# Designing an antibody against ClpS

The target is the ATP-dependent Clp protease adapter protein ClpS from Pelagibacterium: MSDTSTKQRTQTKLKTARPKLHKVILINDDYTPREFVVKVLESVFRLAEPQAESIMMTAHQKGAAVIAVYTKEIAETKADEAIELSQQFGFPLMVTTEPEE

The starting antibody Fv, numbered sequentially along each chain, is: VH: DVQLQESGPSLVKPSQTLSLTCSVTGDSIKGKLSSWIRKFPGNRLEYMGFVLSSGYRSYNPSLKSRISITRDTSKNQYYLDLNSVTTEDTATYYCANNALMYWGQGTLVTVSA VL: DIVLTQSPATLSVTPGNSVSLSCRASQSIGSLLHWYQQKSHESPRLLIKYATQSMSGIPSRFSGSGSGTDFTLSINSVETEDFGMYFCQQVDITGFTFGGGTKLEIK

Structure prediction before any mutation:
Amino acid sequence: MSDTSTKQRTQTKLKTARPKLHKVILINDDYTPREFVVKVLESVFRLAEPQAESIMMTAHQKGAAVIAVYTKEIAETKADEAIELSQQFGFPLMVTTEPEE
Amino acid sequence: DVQLQESGPSLVKPSQTLSLTCSVTGDSIKGKLSSWIRKFPGNRLEYMGFVLSSGYRSYNPSLKSRISITRDTSKNQYYLDLNSVTTEDTATYYCANNALMYWGQGTLVTVSA
Amino acid sequence: DIVLTQSPATLSVTPGNSVSLSCRASQSIGSLLHWYQQKSHESPRLLIKYATQSMSGIPSRFSGSGSGTDFTLSINSVETEDFGMYFCQQVDITGFTFGGGTKLEIK
Repeated sequence: MSDTSTKQRTQTKLKTARPKLHKVILINDDYTPREFVVKVLESVFRLAEPQAESIMMTAHQKGAAVIAVYTKEIAETKADEAIELSQQFGFPLMVTTEPEE
Repeated sequence: DVQLQESGPSLVKPSQTLSLTCSVTGDSIKGKLSSWIRKFPGNRLEYMGFVLSSGYRSYNPSLKSRISITRDTSKNQYYLDLNSVTTEDTATYYCANNALMYWGQGTLVTVSA
Repeated sequence: DIVLTQSPATLSVTPGNSVSLSCRASQSIGSLLHWYQQKSHESPRLLIKYATQSMSGIPSRFSGSGSGTDFTLSINSVETEDFGMYFCQQVDITGFTFGGGTKLEIK
């Protein structure tokens, strides 16, 4: 029930081991429409439109952009959702994960 | 060739749940977008929702609390449940996959007391 | 909300003549628009994806054009099997919006 109980467990475990966080990274491609990329960022990653536009433009300009940071399992799930969704709409969008250092 | 076939009741009473099955042959529903669309009298099409294997879901906001789409990959089927129907839910119901590339033949469901 | 307005609502044509069907979006949707045909007693069939890309097996007399807010489906030399309903559809991962349709009927 209580978030207080969960927080106490989490704080107690700070000195033992914590799940490592993972970046979710948008990789630029020249084939996926910008409008589609923004919609994926908004829907799968729950970003506001200005954030999604900024990330899409960063990936376009620099080749890649960090979308968000999650635990490993969530990061992989979100990346897989974005990739599967894009494939079903016929686009080669690539989203990867890597550990945050 | 991919084939989709809707099945279920043709008549449902108001306030009941409309339950339909989409049976797919010629391809697996695994890794595919599983969707439902309906066509009202007067030829208006309405998207109802879809689900992906990854758990991503999109439901039409006008139906959000009433609709559920579920899948059974072992039977290569997916399902529509629409709760609390009214006469306004009378329509031809279609299943479709691959971002609406392949459609079933449609099944007319009448909601009437 | 995006609204797709199809015009005309009904188009009467003699076989052999060419026609154009219009779909107008209330906001720019780029090229994210599909065209469907639905003949009497049949399910919808995808004709054109992403405004201009014809699906495999679709007769060459069908073509799509446009982007942004204004889209056109052209049928050169209409054949008797072409009569029926035509729908445009916005491609959106959060849902699909359909136009109200154009009925193509024999004059």

Every structure and binding outcome here comes from computation, not measurement.

## The CDR-H2 and CDR-L1 flanks, and CDR-H3

The first variant combines heavy-chain S53A with light-chain L32I. Ser53 hydrogen-bonds to target Glu84 through a backbone contact, while Leu32 grazes target Pro33, Glu35 and Phe91. The pair sharply weakens predicted binding. No reliable complex emerges, and the two effects cannot be separated.

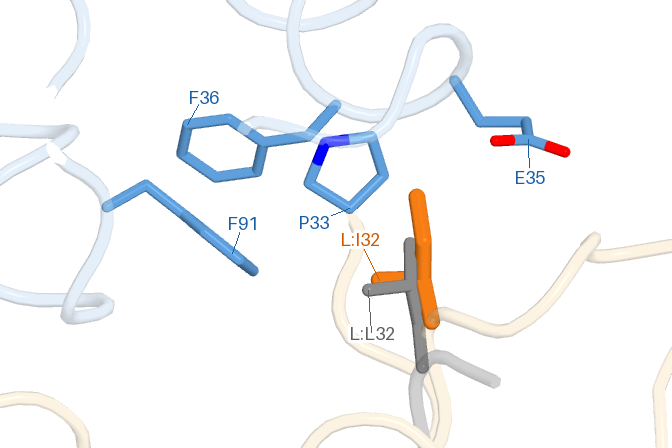
Light-chain L32I near target Pro33, Glu35, Phe36 and Phe91, with the old side chain gray, the new one orange and the target blue. Throughout, dashed lines are the polar contacts of just the one model drawn; the description keeps to bonds found in a majority of the models.

Heavy-chain A99M lengthens a CDR-H3 residue that only brushes target Gln88. Of parent and variant, neither is predicted to bind better, so alanine stays. Methionine reaches target Gln88 and Phe89, but the extra packing brings no clear benefit here.

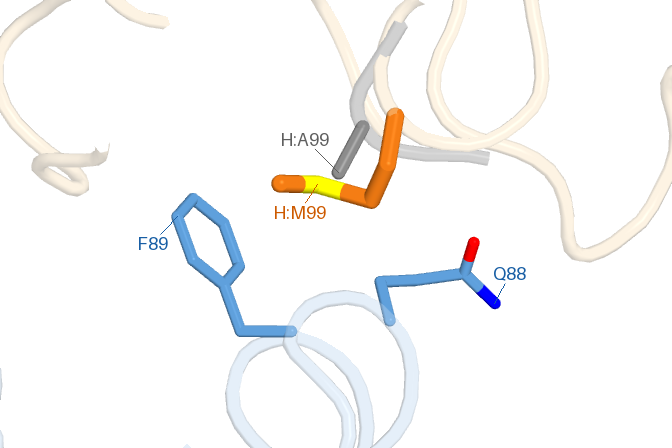
Heavy-chain A99M beside target Gln88 and Phe89.

## CDR-H2 and CDR-L3 across the target's helices

Next comes heavy-chain L52R + light-chain I93H. Leu52 rests on target Glu84 and Leu85, and Ile93 nestles among target Phe36, Lys39, Val40, Ser43, Leu85 and Phe89. Binding is expected to fall steeply. The model finds no convincing pose, plausibly because two greasy contacts turn polar at once.

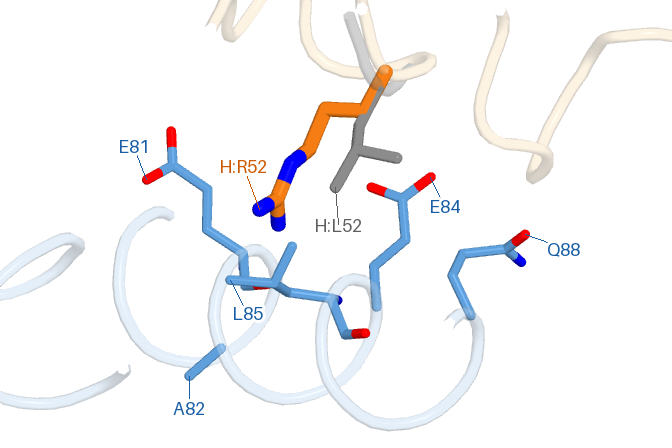
Heavy-chain L52R, overlaid on the parent's pose, near target Glu81, Glu84, Leu85 and Gln88.

Heavy-chain L52Q + light-chain D92P alters the same leucine along with Asp92, which forms a salt bridge to target Lys39. Predicted binding is much weaker, with no dependable pose. Glutamine is more polar than leucine, while proline removes a charge and constrains the loop, so either could be responsible.

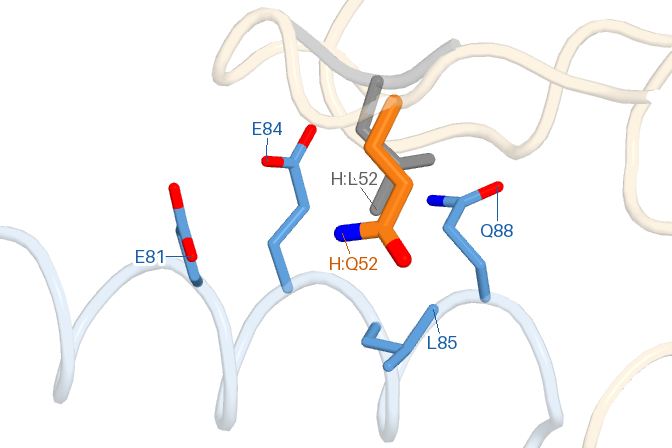
Heavy-chain L52Q, overlaid on the parent's pose, near target Glu81, Glu84, Leu85 and Gln88.

Light-chain F96Y adds a hydroxyl to a ring lying against target Phe89. Parent and variant come out about even in predicted binding, and the parent is retained. Tyr96 keeps no consistent hold on the target, suggesting that this contact is dispensable in the starting sequence.

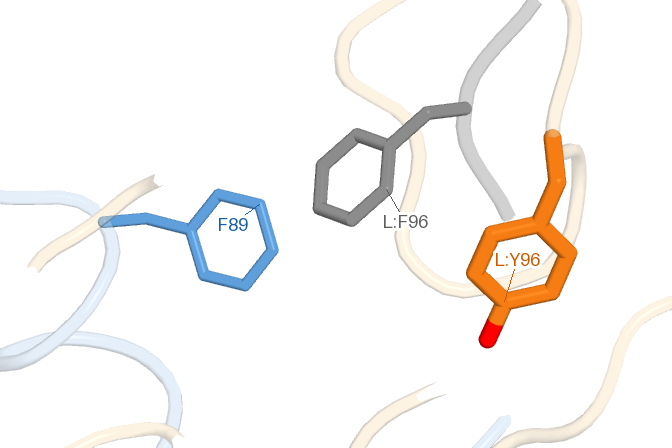
Light-chain F96Y beside target Phe89.

## The aromatic edges and the hydrophobic center

Heavy-chain Y56N + light-chain Y50W replaces two tyrosines. Tyr56 covers target Ser43, Val44, Glu81 and Leu85, while Tyr50 touches target Phe91 and hydrogen-bonds to the backbone of target Phe89. Binding is expected to stay level, so neither change is kept.

Asn56 loses steady contact, and heavy-chain Phe50, Leu52 and Ser53 each give up an interaction. Trp50 still meets target Phe91 without the hydrogen bond, and light-chain Leu32 settles onto target Pro33. Light-chain packing may offset the losses, though the contacts do not fully explain the tie.

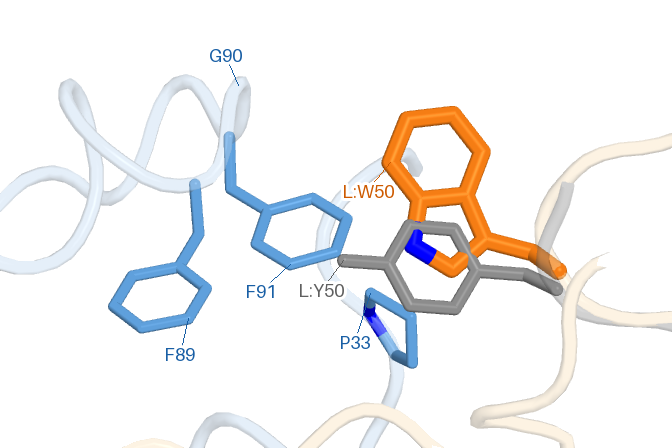
Light-chain Y50W near target Pro33, Phe89, Gly90 and Phe91, with the parent overlaid on the variant's pose.

Light-chain I93N changes only the isoleucine seated among target Phe36, Val40, Leu85, Phe89 and their neighbors. It greatly weakens predicted binding and leaves no trustworthy pose. Asparagine is similar in size, so the likely problem is burying a polar amide in a largely hydrophobic patch.

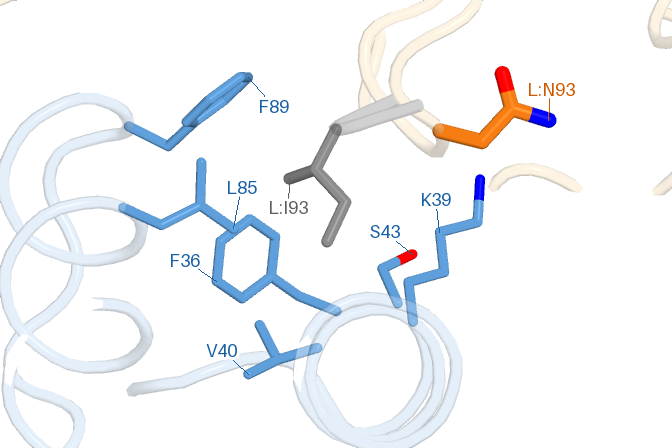
Light-chain I93N, overlaid on the parent's pose, among target Phe36, Lys39, Val40, Ser43, Leu85 and Phe89.

Heavy-chain L52I + Y56F makes two conservative changes, at the leucine on target Glu84 and Leu85 and the tyrosine spanning target Ser43, Val44, Glu81 and Leu85. Of the two sequences, the variant is the better predicted binder, and it becomes the parent sequence. Both residues keep the same partners. A subtler improvement in hydrophobic fit is possible, but neither change can be credited alone.

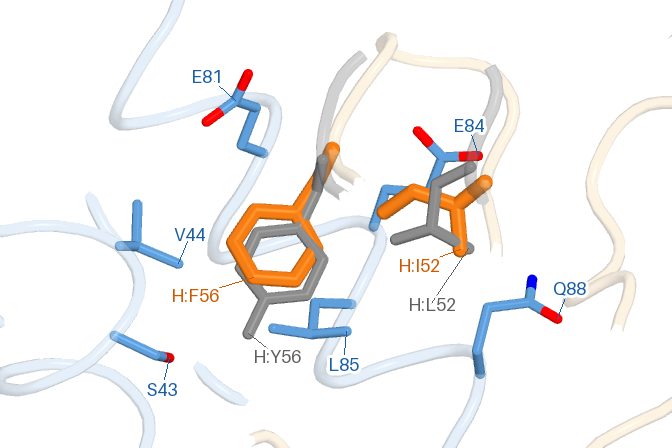
Heavy-chain L52I + Y56F against target Ser43, Val44, Glu81, Glu84, Leu85 and Gln88.

## Around target Lys39 and Gln88

Light-chain L32I now appears by itself, in a parent whose Leu32 leans on target Glu35 and Phe36. Binding is expected to decrease, so leucine stays. Ile32 contacts target Pro33 instead, and the salt bridge from light-chain Asp92 to target Lys39 disappears. Branching closer to the backbone may shift how the neighboring loops sit.

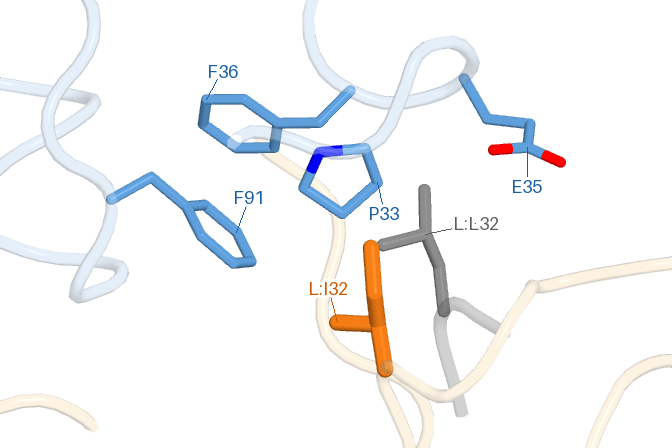
Light-chain L32I near target Pro33, Glu35, Phe36 and Phe91.

In heavy-chain S54A + light-chain D92E, the serine touches target Glu81 and hydrogen-bonds to target Glu84, and the aspartate pairs with target Lys39. The combination severely weakens predicted binding, and no credible pose is found. Alanine lacks the hydroxyl, while glutamate keeps the charge but extends its reach. Either could upset a precise polar contact.

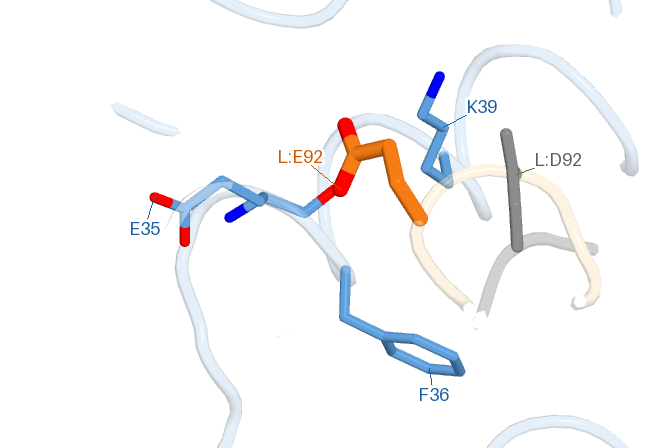
Light-chain D92E, overlaid on the parent's pose, near target Glu35, Phe36 and Lys39.

Heavy-chain A99M returns in the parent carrying Ile52 and Phe56, where Ala99 still only skims target Gln88. This time the variant is the better predicted binder and is carried forward. Methionine lies against target Gln88 and Phe89 just as before, so the contacts do not explain the different result. Its value may depend on the surrounding sequence.

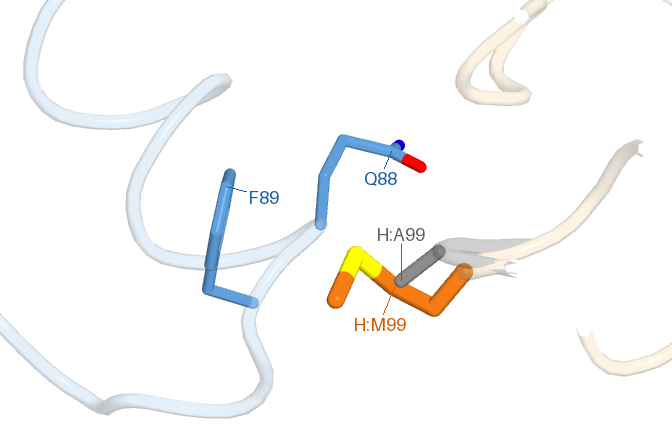
Heavy-chain A99M beside target Gln88 and Phe89.

## The light chain on the target's phenylalanines

Heavy-chain G55D + light-chain L32F changes a glycine with no stable target contact and a leucine that now touches target Phe36 and Phe91. Binding is expected to increase, and both changes join the parent sequence.

Phe32 spans target Pro33, Phe36 and Phe91, while Asp55 finds no regular partner. Heavy-chain Lys32 and Asn98 engage target Gln88, and light-chain Phe96 regains target Phe89. Heavy-chain Gly31 and Ser53 lose hydrogen bonds, and heavy-chain Phe50 loses a contact with target Phe89. A ring filling an aromatic patch is an appealing explanation, but L32F is not tested alone.

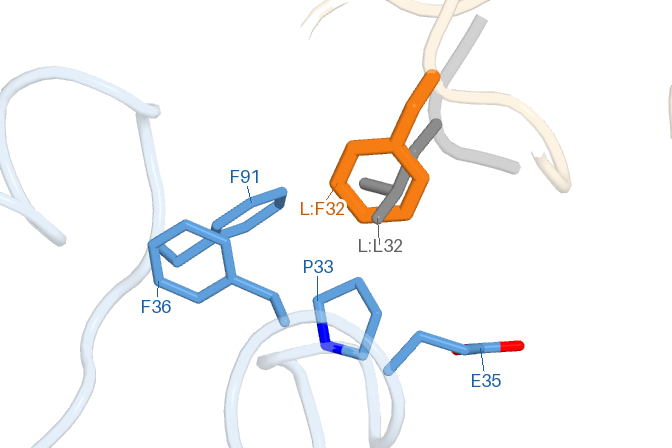
Light-chain L32F against target Pro33, Glu35, Phe36 and Phe91.

Light-chain G95N + F96M alters neighbors in CDR-L3: Gly95 makes no lasting target contact, and Phe96 sits on target Phe89. The pair strengthens predicted binding and is adopted.

Met96 keeps that contact, and Asn95 gains none. Elsewhere, light-chain Thr94 hydrogen-bonds to target Lys39, heavy-chain Met99 makes a backbone hydrogen bond with target Gln88, and heavy-chain Ser53 meets target Glu81. The benefit may therefore be indirect, through a resettled loop.

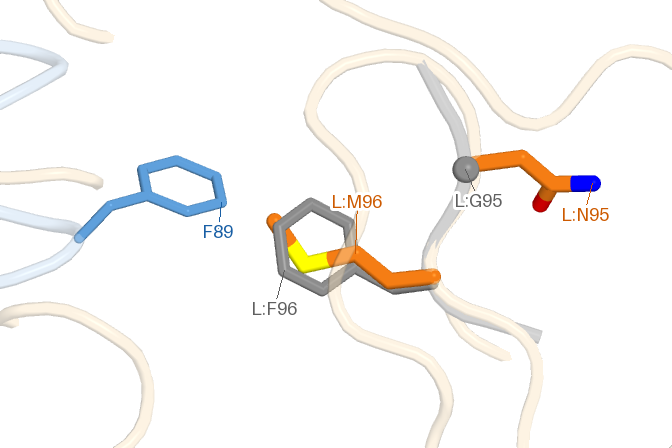
Light-chain G95N + F96M near target Phe89.

## The Glu81 and Phe91 ends of the site

Heavy-chain F56Y + light-chain Y50I involves the ring covering target Ser43, Val44, Glu81 and Leu85, and the tyrosine touching target Phe91 and hydrogen-bonding to the Phe89 backbone. The parent is by far the better predicted binder. The variant has no reliable pose. Since Tyr56 was tolerated in the starting design, suspicion falls on losing the ring at light-chain 50, though that change is not isolated.

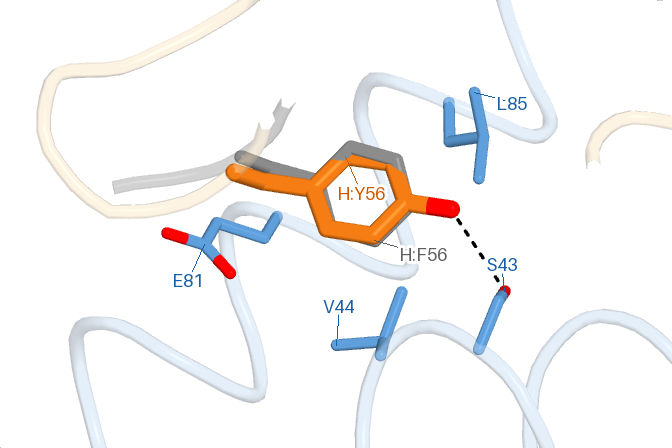
Heavy-chain F56Y against target Ser43, Val44, Glu81 and Leu85.

In heavy-chain D55S + light-chain F32Y, the aspartate now sits near the like-charged target Glu81, and the phenylalanine contacts target Pro33, Glu35, Phe36 and Phe91. Binding is expected to drop sharply, and the parent stands.

Ser55 just grazes target Ser43. Tyr32 keeps target Pro33 and Phe91 but leaves Glu35 and Phe36, touching target Tyr31 and hydrogen-bonding to its backbone. Light-chain Val91 loses target Phe89, and light-chain Thr94 loses target Lys39. The hydroxyl may draw the light chain out of position, although D55S could also contribute.

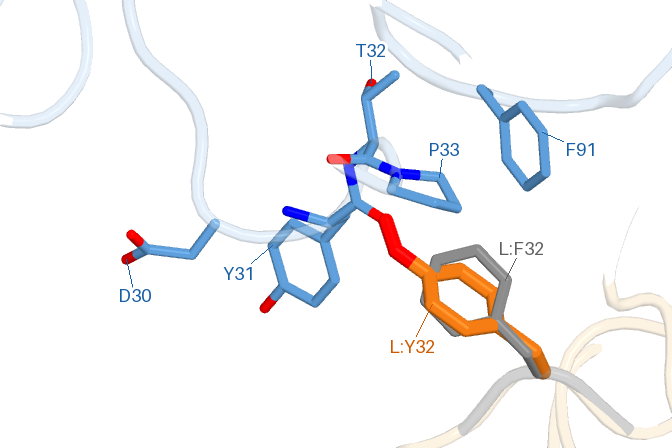
Light-chain F32Y near target Tyr31, Pro33 and Phe91, with the parent overlaid on the variant's pose.

Heavy-chain I52Y puts a large ring where isoleucine rests on target Glu84 and Leu85. It drastically weakens predicted binding and is not kept. No convincing complex forms, probably because tyrosine is too bulky for this spot against the helix.

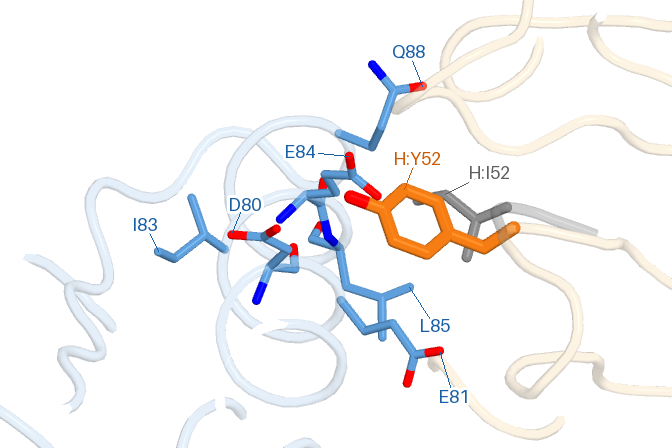
Heavy-chain I52Y, overlaid on the parent's pose, near target Glu81, Glu84, Leu85 and Gln88.

## What ClpS wants from a binder

The best design carries heavy-chain L52I + G55D + Y56F + A99M and light-chain L32F + G95N + F96M. It has a confidently modeled interface and is predicted to bind far better than the start.

Its sequence is: VH: DVQLQESGPSLVKPSQTLSLTCSVTGDSIKGKLSSWIRKFPGNRLEYMGFVISSDFRSYNPSLKSRISITRDTSKNQYYLDLNSVTTEDTATYYCANNMLMYWGQGTLVTVSA VL: DIVLTQSPATLSVTPGNSVSLSCRASQSIGSFLHWYQQKSHESPRLLIKYATQSMSGIPSRFSGSGSGTDFTLSINSVETEDFGMYFCQQVDITNMTFGGGTKLEIK

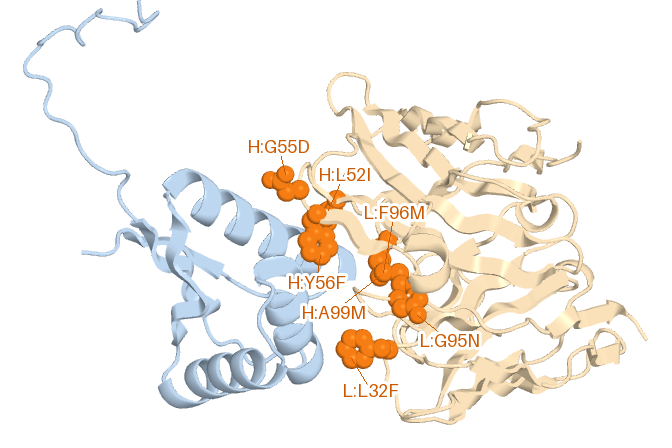
The final complex, with the target pale blue, the binder pale orange and the changed side chains as orange spheres.

The predictions favor well-fitted hydrophobic side chains across the target's helices. The clearest cases are isoleucine at light-chain 93, among target Phe36, Val40 and Phe89, and a compact aliphatic residue at heavy-chain 52, on target Glu84 and Leu85. The best design also places phenylalanines at heavy-chain 56 and light-chain 32, an aromatic ring at light-chain 50 beside target Phe91, and methionines at heavy-chain 99 and light-chain 96 against target Phe89.

Polar contacts frame this core. Light-chain Asp92 and Thr94 hold target Lys39, while heavy-chain Leu33, Asn98 and Met99 hydrogen-bond to target Gln88.

The predictions argue against a polar residue at light-chain 93, a bulky or polar one at heavy-chain 52, and isoleucine at light-chain 32. With evidence only from paired changes, they also favor leaving heavy-chain Ser53 and Ser54 and light-chain Asp92 alone, and avoiding tyrosine at light-chain 32 and isoleucine at light-chain 50.